# Walking through mutations in a minibinder for a Paracoccus sensory transduction regulator

The starting design was a 91-residue minibinder built largely from β-strands and loops, and the modelling could not place it reliably on its target. That target was a putative sensory transduction regulator from Paracoccus homiensis, or possibly one domain of it. Every structure and binding outcome described here was computed, and none was measured.

Target sequence: MRSIVASLCLASLTAFGAAAQVPGDADVIEILMQERGFAVQRSIDQFGDPQIRSQIDGTRFSIYFYECAPGPCGSIQFVALFDGQPPPDPRRLNSWNRDFRFAKTYADRSGDVVVEMDVSLTDDGIGRNNFYDILDRWRVTLAEFRRYHNR

Starting binder: MYIEIPASDDDVIYIRVFVLRDDDGKIVAIVVIKRNGKTRGILFEAGEIEYFTVKFRDENGKLFEARVAFVVGDSDPDTPRVEVEIREVEE

Backbone model:
Amino acid sequence: MRSIVASLCLASLTAFGAAAQVPGDADVIEILMQERGFAVQRSIDQFGDPQIRSQIDGTRFSIYFYECAPGPCGSIQFVALFDGQPPPDPRRLNSWNRDFRFAKTYADRSGDVVVEMDVSLTDDGIGRNNFYDILDRWRVTLAEFRRYHNR
Amino acid sequence: MYIEIPASDDDVIYIRVFVLRDDDGKIVAIVVIKRNGKTRGILFEAGEIEYFTVKFRDENGKLFEARVAFVVGDSDPDTPRVEVEIREVEE
């Protein structure tokens, strides 16, 4: 039996209404990141939700997807992990959280230092240029974190 | 929107189309193409016609070419048009 791809694919168009914004969809996020020069590696987390791994200026980070009901995920979280050696000074972590916007930092149970930034992508999502600004903000955040903590 | 082009049992091209509105009001389409575990994107403004072509072989080794055209209208971004034309090509 021969598979002849002479089929005419009449696509059924779906209305995207007022949702002309970036959805919490890993394929869309990957494409937009690649548009901005990021190398993207895709994976699935332990709950079956999408996960992206990437790096910027030599710093590795992940994007986790949350609230992934049938449809786009409701939010994403940028996460960078730094080795906790030497052990972090909690006062400097607290000072960074106080003095810098957008992301939070803390030491996890193993002593490693975490930097996290959450982005809400509900039904409306965010604009494409707003998403590009978020990527630029993440770059700056990681650079400032590394400098502030001598990493 | 979701489109499949089953070139063979082992070679299926998956296409998804998303329509976005930029902060300055421009309408942009993202076409996501998946084939053999690889993802490729095409971004274009509404009112433009975008094409991609892919060559593939059927189970008998015959060479085909699929030409896919995408159009998103300025006034009705919710109804993009997609046209697919498949033909056998000579080597």

Each candidate was made from the best design up to that point, called the parent sequence, and was compared with it.

## E59Q

With E59Q, predicted binding came out about equal to that of the parent sequence. The mutation removed a negative charge from a binder loop while preserving the side chain's size. Neither version had a dependable placement on the target, so there were no contacts to interpret, and Glu59 was retained.

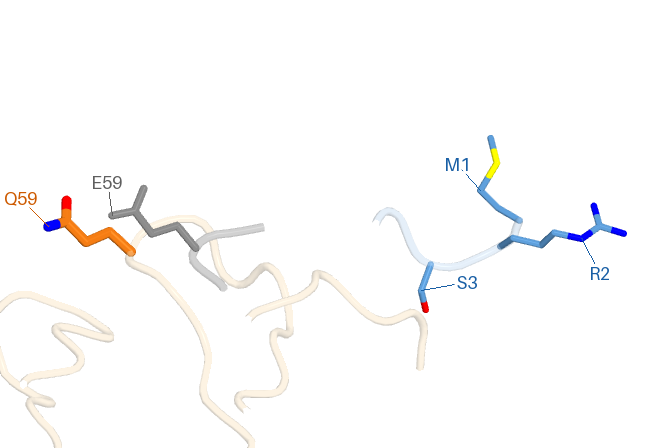
E59Q is shown near target Met1, Arg2 and Ser3, with the old side chain gray, the new one orange and target residues blue, as in all the close-ups. Each close-up shows one of several predicted models, with close polar atoms joined by dashes; the discussion ignores those that don't recur across predictions.

## L43I

The predicted effect of L43I on engagement of the target was an improvement. The binder now took up a defined position, with Ile43, on its fourth strand, resting against Ile31 and Glu35 of a target helix. Isoleucine is as hydrophobic as leucine but branches closer to the backbone, which suits β-strands and may have fitted this surface better. This candidate became the parent sequence.

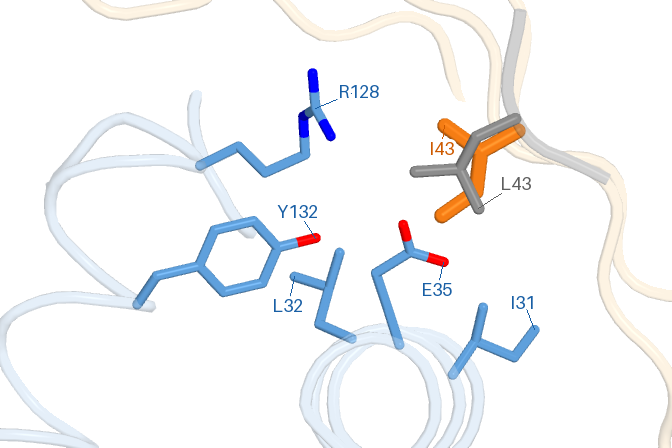
L43I is shown with target Ile31, Leu32, Glu35, Arg128 and Tyr132.

## D23N and D78K

Introduced together, D23N and D78K compromised the computed affinity, and the binder's placement became uncertain. In the parent sequence, the loop residue Asp23 had hydrogen-bonded to the backbone of target Gly127 and Asn130, while Asp78, in another loop, only grazed target Ala15. Neutral asparagine generally accepts backbone hydrogen bonds less strongly than aspartate, making D23N a plausible cause, although the charge reversal at 78 could have contributed. Both were discarded.

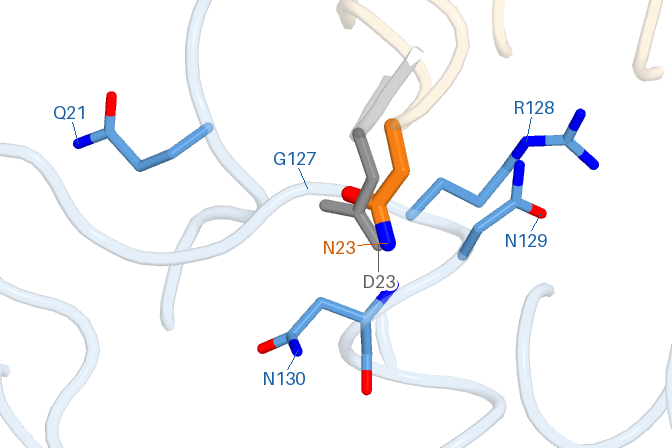
D23N is shown with target Gln21, Gly127, Arg128, Asn129 and Asn130.

## V32I and T39E

The pair V32I and T39E was flagged as probably binding far more loosely than the parent sequence. On neighboring binder strands, Val32 had lain against target Asp27 and Thr39 against target Glu30; afterwards, no reliable arrangement emerged. Glutamate at 39 would have brought a negative charge to an already acidic helix, and the larger isoleucine might have crowded Asp27. Their effects could not be separated, and neither was kept.

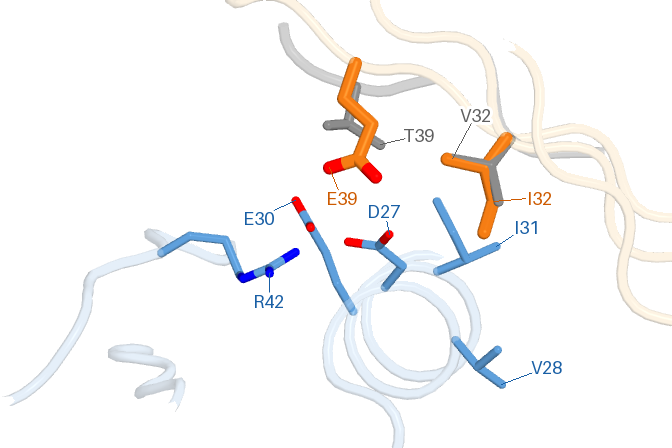
T39E and V32I are shown with target Asp27, Val28, Glu30, Ile31 and Arg42.

## D22Y

D22Y left the binder's modelled hold on the target far looser. Asp22, on the second strand, had formed a salt bridge with target Arg128, whereas the tyrosine version could not be positioned with confidence. Because this was a lone mutation, the loss belonged to position 22, probably because a bulky neutral ring had displaced a compact, complementary charge. Asp22 stayed.

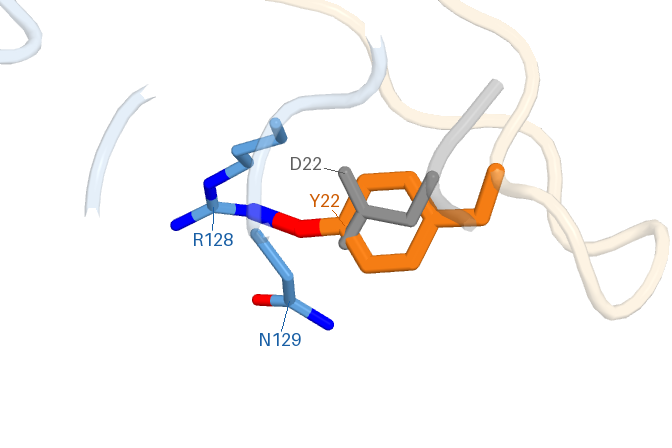
D22Y is shown with target Arg128 and Asn129.

## V19N and R21K

V19N with R21K appeared to impair predicted binding. Both lay on the binder's second strand, where Val19 had made no consistent contact but Arg21 had touched target Ala19 and shared a main-chain hydrogen bond with target Ala20. The candidate had no well-defined placement. Lysine preserved the charge, whereas asparagine is a poorer strand former than valine, so a disturbed strand was one possible explanation. The pair was dropped.

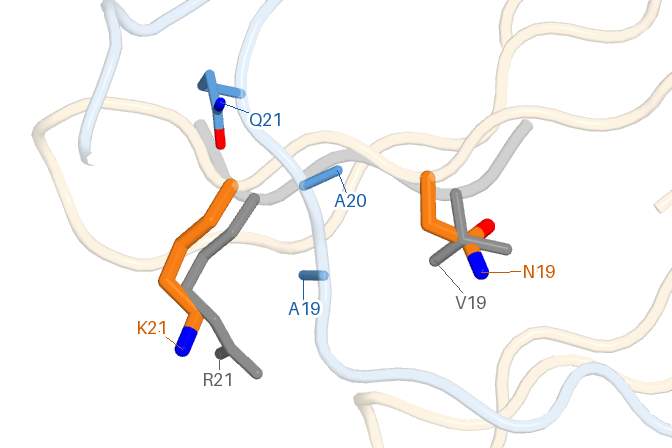
R21K and V19N are shown with target Ala19, Ala20 and Gln21.

## R16L

With R16L, computed binding came out weaker than for the parent sequence. Arg16, also on the second strand, had made salt bridges with target Asp25 and Asp27, and with leucine the docking became unreliable. A hydrocarbon side chain cannot pair with carboxylates, so this single mutation suggested that the acidic patch needed a positive partner. Arg16 was retained.

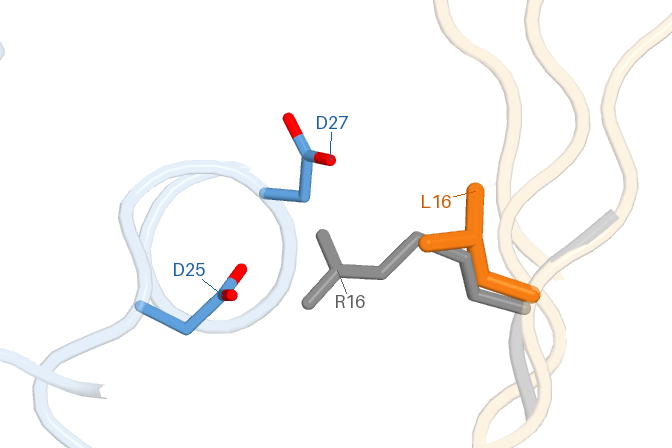
R16L is shown with target Asp25 and Asp27, with the variant overlaid on the earlier design's pose.

## F18L, G41E and E90K

The predicted outcome of F18L, G41E and E90K was a large loss of engagement, and all were rejected. The binder's Phe18, on the second strand, had covered target Pro23, Asp25 and Val28. Gly41, on the fourth, had just brushed target Ile31, and Glu90, in the tail, had no lasting contact. No trustworthy complex remained. Losing the broad ring or adding a charged side chain beside Ile31 could each have done harm.

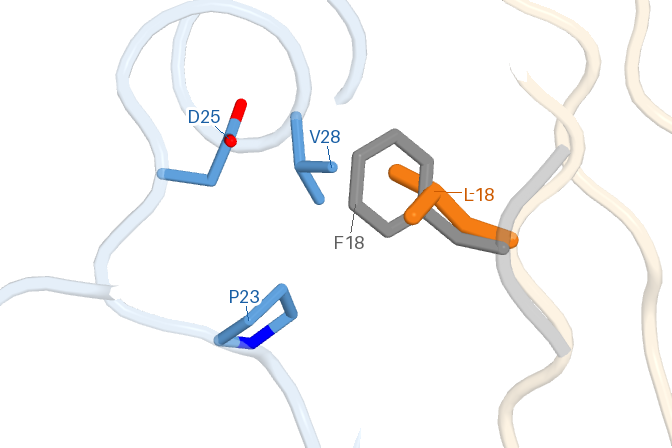
F18L is shown with target Pro23, Asp25 and Val28, with the variant superimposed on the earlier design's pose.

## A66L and T79N

Introduced into the binder, A66L and T79N conserved the predicted affinity. Position 66, on the sixth strand, made no persistent contact in either form. Loop position 79 traded glancing contacts with target Leu13 and Ala15 for one with Thr14, and the binder's Ile43 lost its packing with target Ile31. Both mutated sites seemed peripheral, and the parent sequence stood.

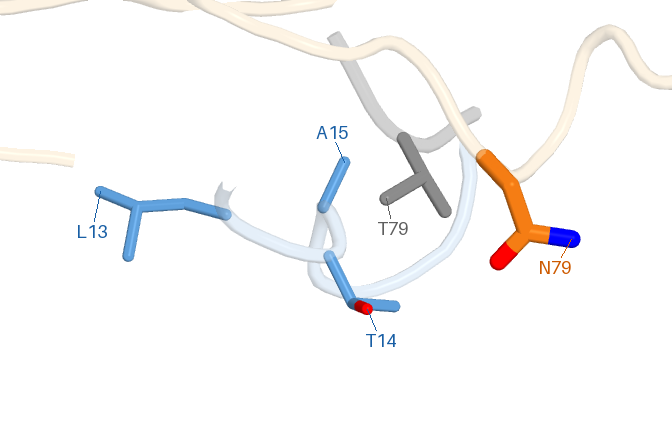
T79N is shown with target Leu13, Thr14 and Ala15.

## E4K and D78A

E4K with D78A was flagged as probably binding more tightly than the parent sequence. The contacts did not explain why. Position 4, on the binder's first strand, remained unengaged, position 78 still only skimmed target Ala15, and the binder's Met1 lost contact with target Leu13. Removing acidic side chains might have eased the approach to an acidic target surface. Both mutations were carried forward.

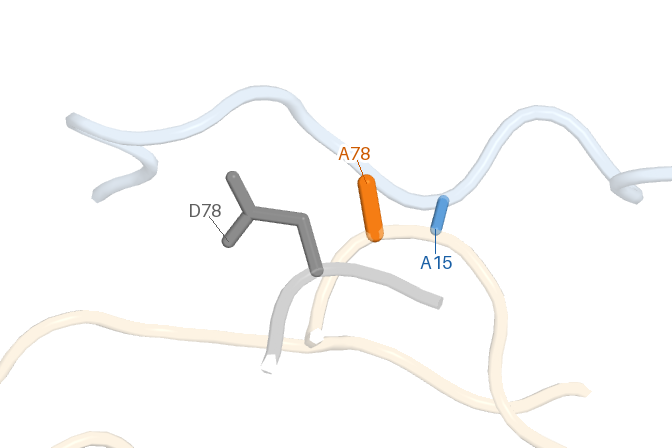
D78A is shown with target Ala15, with the old binder overlaid on the new pose.

## F18Y and K34Y

F18Y and K34Y left the modelled hold on the target much looser, with no dependable binding position. The binder's Phe18 had nestled against target Phe16, Pro23 and Val28. Lys34, on the third strand, had formed a salt bridge with target Asp27, despite lying near the like-charged target Arg42. One tyrosine added a hydroxyl at a hydrophobic contact and the other removed a charge partner, so either could have been responsible. Neither was adopted.

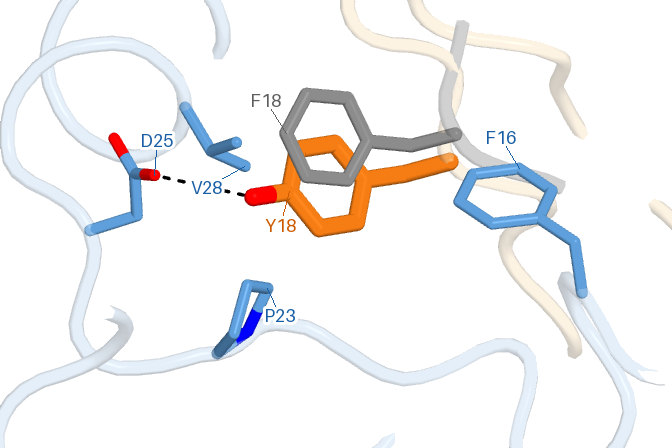
F18Y is shown with target Phe16, Pro23, Asp25 and Val28.

## V28F and A78M

V28F with A78M appeared to improve predicted binding. On the binder's third strand, Val28 had scarcely reached target Arg128, but Phe28 lay against it, as aromatic rings often do with arginine. Met78 lightly touched target Ala19 as well as Ala15.

The rest of the interface shifted too. Binder Leu20 took over from Phe18 against target Pro23, and binder Asp22 lost its packing with Arg128. Binder Asp23 gained hydrogen bonds to the backbone of target Arg128 and Asn129 while losing that to Asn130. The new ring was a plausible contributor, but was never tested alone. Both mutations entered the parent sequence.

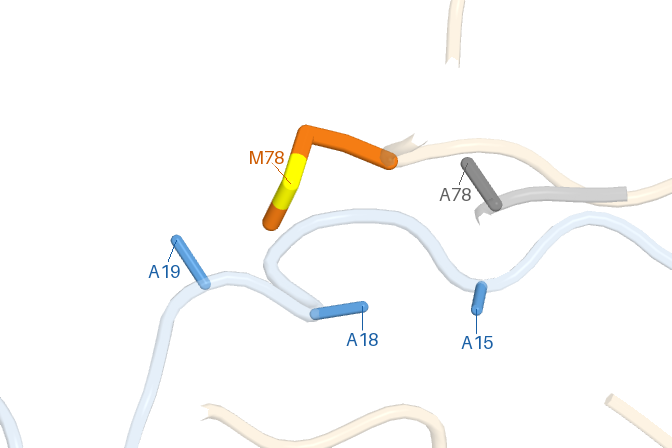
A78M is shown with target Ala15, Ala18 and Ala19.

## Y2N, V31G and E45D

With Y2N, V31G and E45D, predicted binding came out stronger than for the parent sequence. Binder positions 2, near the N-terminus, and 31, on the third strand, had no stable target contact before or after. Shortening Glu45 on the fourth strand removed a salt bridge with target Arg128. The contacts therefore did not account for the gain, though they showed that this bridge was dispensable here. The whole set was carried forward.

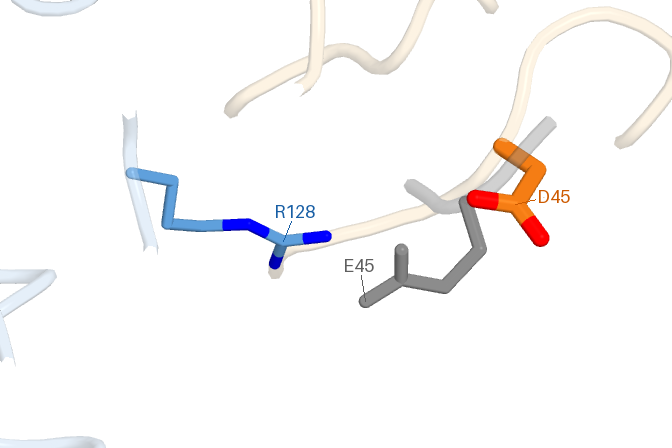
E45D is shown with target Arg128.

## I43V and E88Q

I43V and E88Q made essentially no difference to computed engagement. The smaller Val43 still met target Glu35 but no longer reached Ile31, while Gln88, on the seventh strand, newly grazed target Ile4. Elsewhere, binder Ile30 gained contact with target Val28, and binder Phe18 lost it with target Asp27. Valine shares isoleucine's β-branching, which may explain the tolerance. The parent sequence was unchanged.

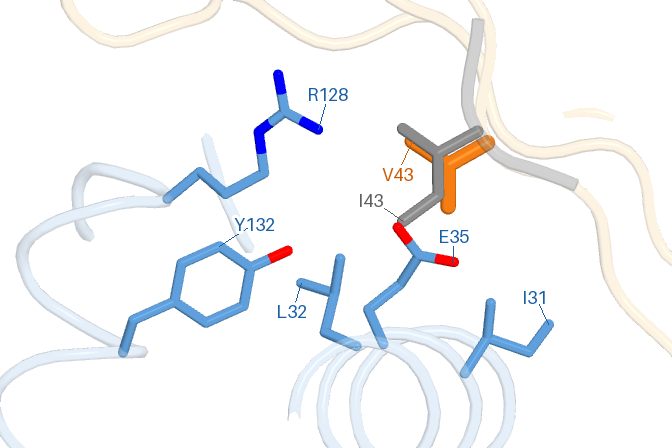
I43V is shown with target Ile31, Leu32, Glu35, Arg128 and Tyr132.

## F18K and R81F

Introduced together, F18K and R81F severely compromised the predicted affinity. The binder's Phe18 had pressed against target Asp25, Asp27 and Val28, whereas Lys18 only skimmed Pro23, Asp25 and Val28. On the seventh strand, Phe81 lost the faint contact Arg81 had made with target Ala11.

New packing of binder Leu20 and Ile30 with target Val28, and binder Val32 with target Ile31, did not compensate. Even near aspartates, a flexible positive side chain seemed a poor substitute for the ring, although R81F clouded that inference. Both were discarded.

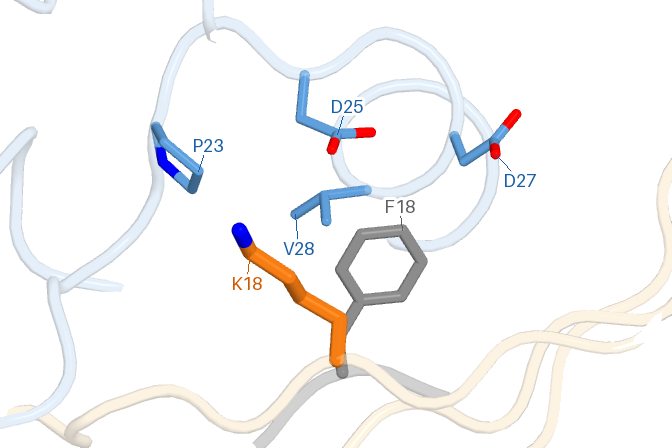
F18K is shown with target Pro23, Asp25, Asp27 and Val28.

## V12G and R21K

V12G with R21K was flagged as probably indistinguishable in binding from the parent sequence. Binder position 12, on the second strand, had no regular contact either way. Lys21 lost arginine's salt bridge with target Asp124 and its side-chain hydrogen bond to the target Ala19 backbone. It preserved packing with target Ala19 and Gln21 and the main-chain bond to Ala20.

This tolerance pointed toward V19N as the cause of the earlier loss with R21K, although the parent sequence had changed in between. Neither mutation was kept.

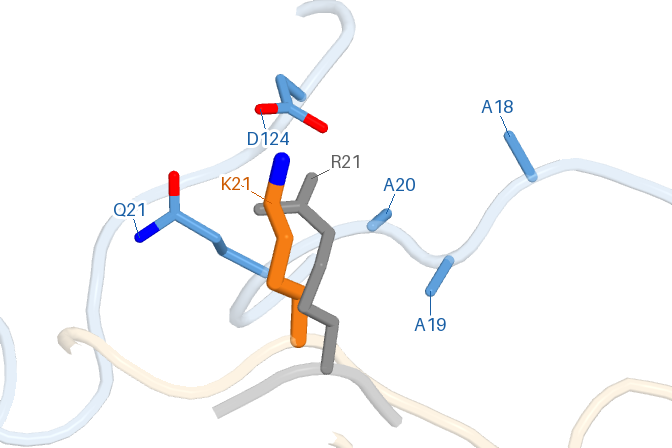
R21K is shown with target Ala18, Ala19, Ala20, Gln21 and Asp124.

## The final design

The best design overall was the candidate that added Y2N, V31G and E45D. It also carried E4K, V28F, L43I and D78M, the last reached by way of alanine. Its predicted binding was far better than that of the starting design, and its interface was modelled with confidence.

Final binder: MNIKIPASDDDVIYIRVFVLRDDDGKIFAIGVIKRNGKTRGIIFDAGEIEYFTVKFRDENGKLFEARVAFVVGDSDPMTPRVEVEIREVEE

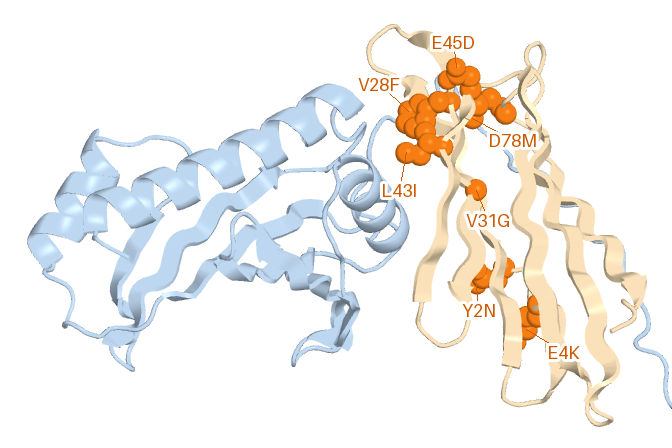
The whole final complex is shown with the target pale blue, the binder pale orange and side chains that differ from the start as orange spheres.

## What this target wants from a binder

The predictions favored complementary charges at either end of the binder's second strand: Arg16 facing target Asp25 and Asp27, and Asp22 facing target Arg128. Single mutations supported both. Less directly, they favored binder Lys34 beside target Asp27, and binder Asp23 hydrogen-bonding to the target backbone around Arg128.

For packing, they favored phenylalanine at binder position 18, over target Val28, since every candidate that replaced it fared far worse, though always with other mutations present. Position 43 suited a β-branched hydrophobic residue against the helix bearing target Ile31 and Glu35. Binder Leu20, Ile30, Val32 and Thr39 filled out this face, and Phe28 against target Arg128 and Met78 near target Ala15 arrived together in an improved candidate. Position 21 contributed a main-chain hydrogen bond and accommodated arginine or lysine.

The clearest things to avoid were uncharged replacements like leucine at 16 and tyrosine at 22. More tentatively, the predictions argued against replacing Phe18, removing the charge at 23 or 34, adding acidic side chains at 39 or 41, and placing a poor strand former at 19.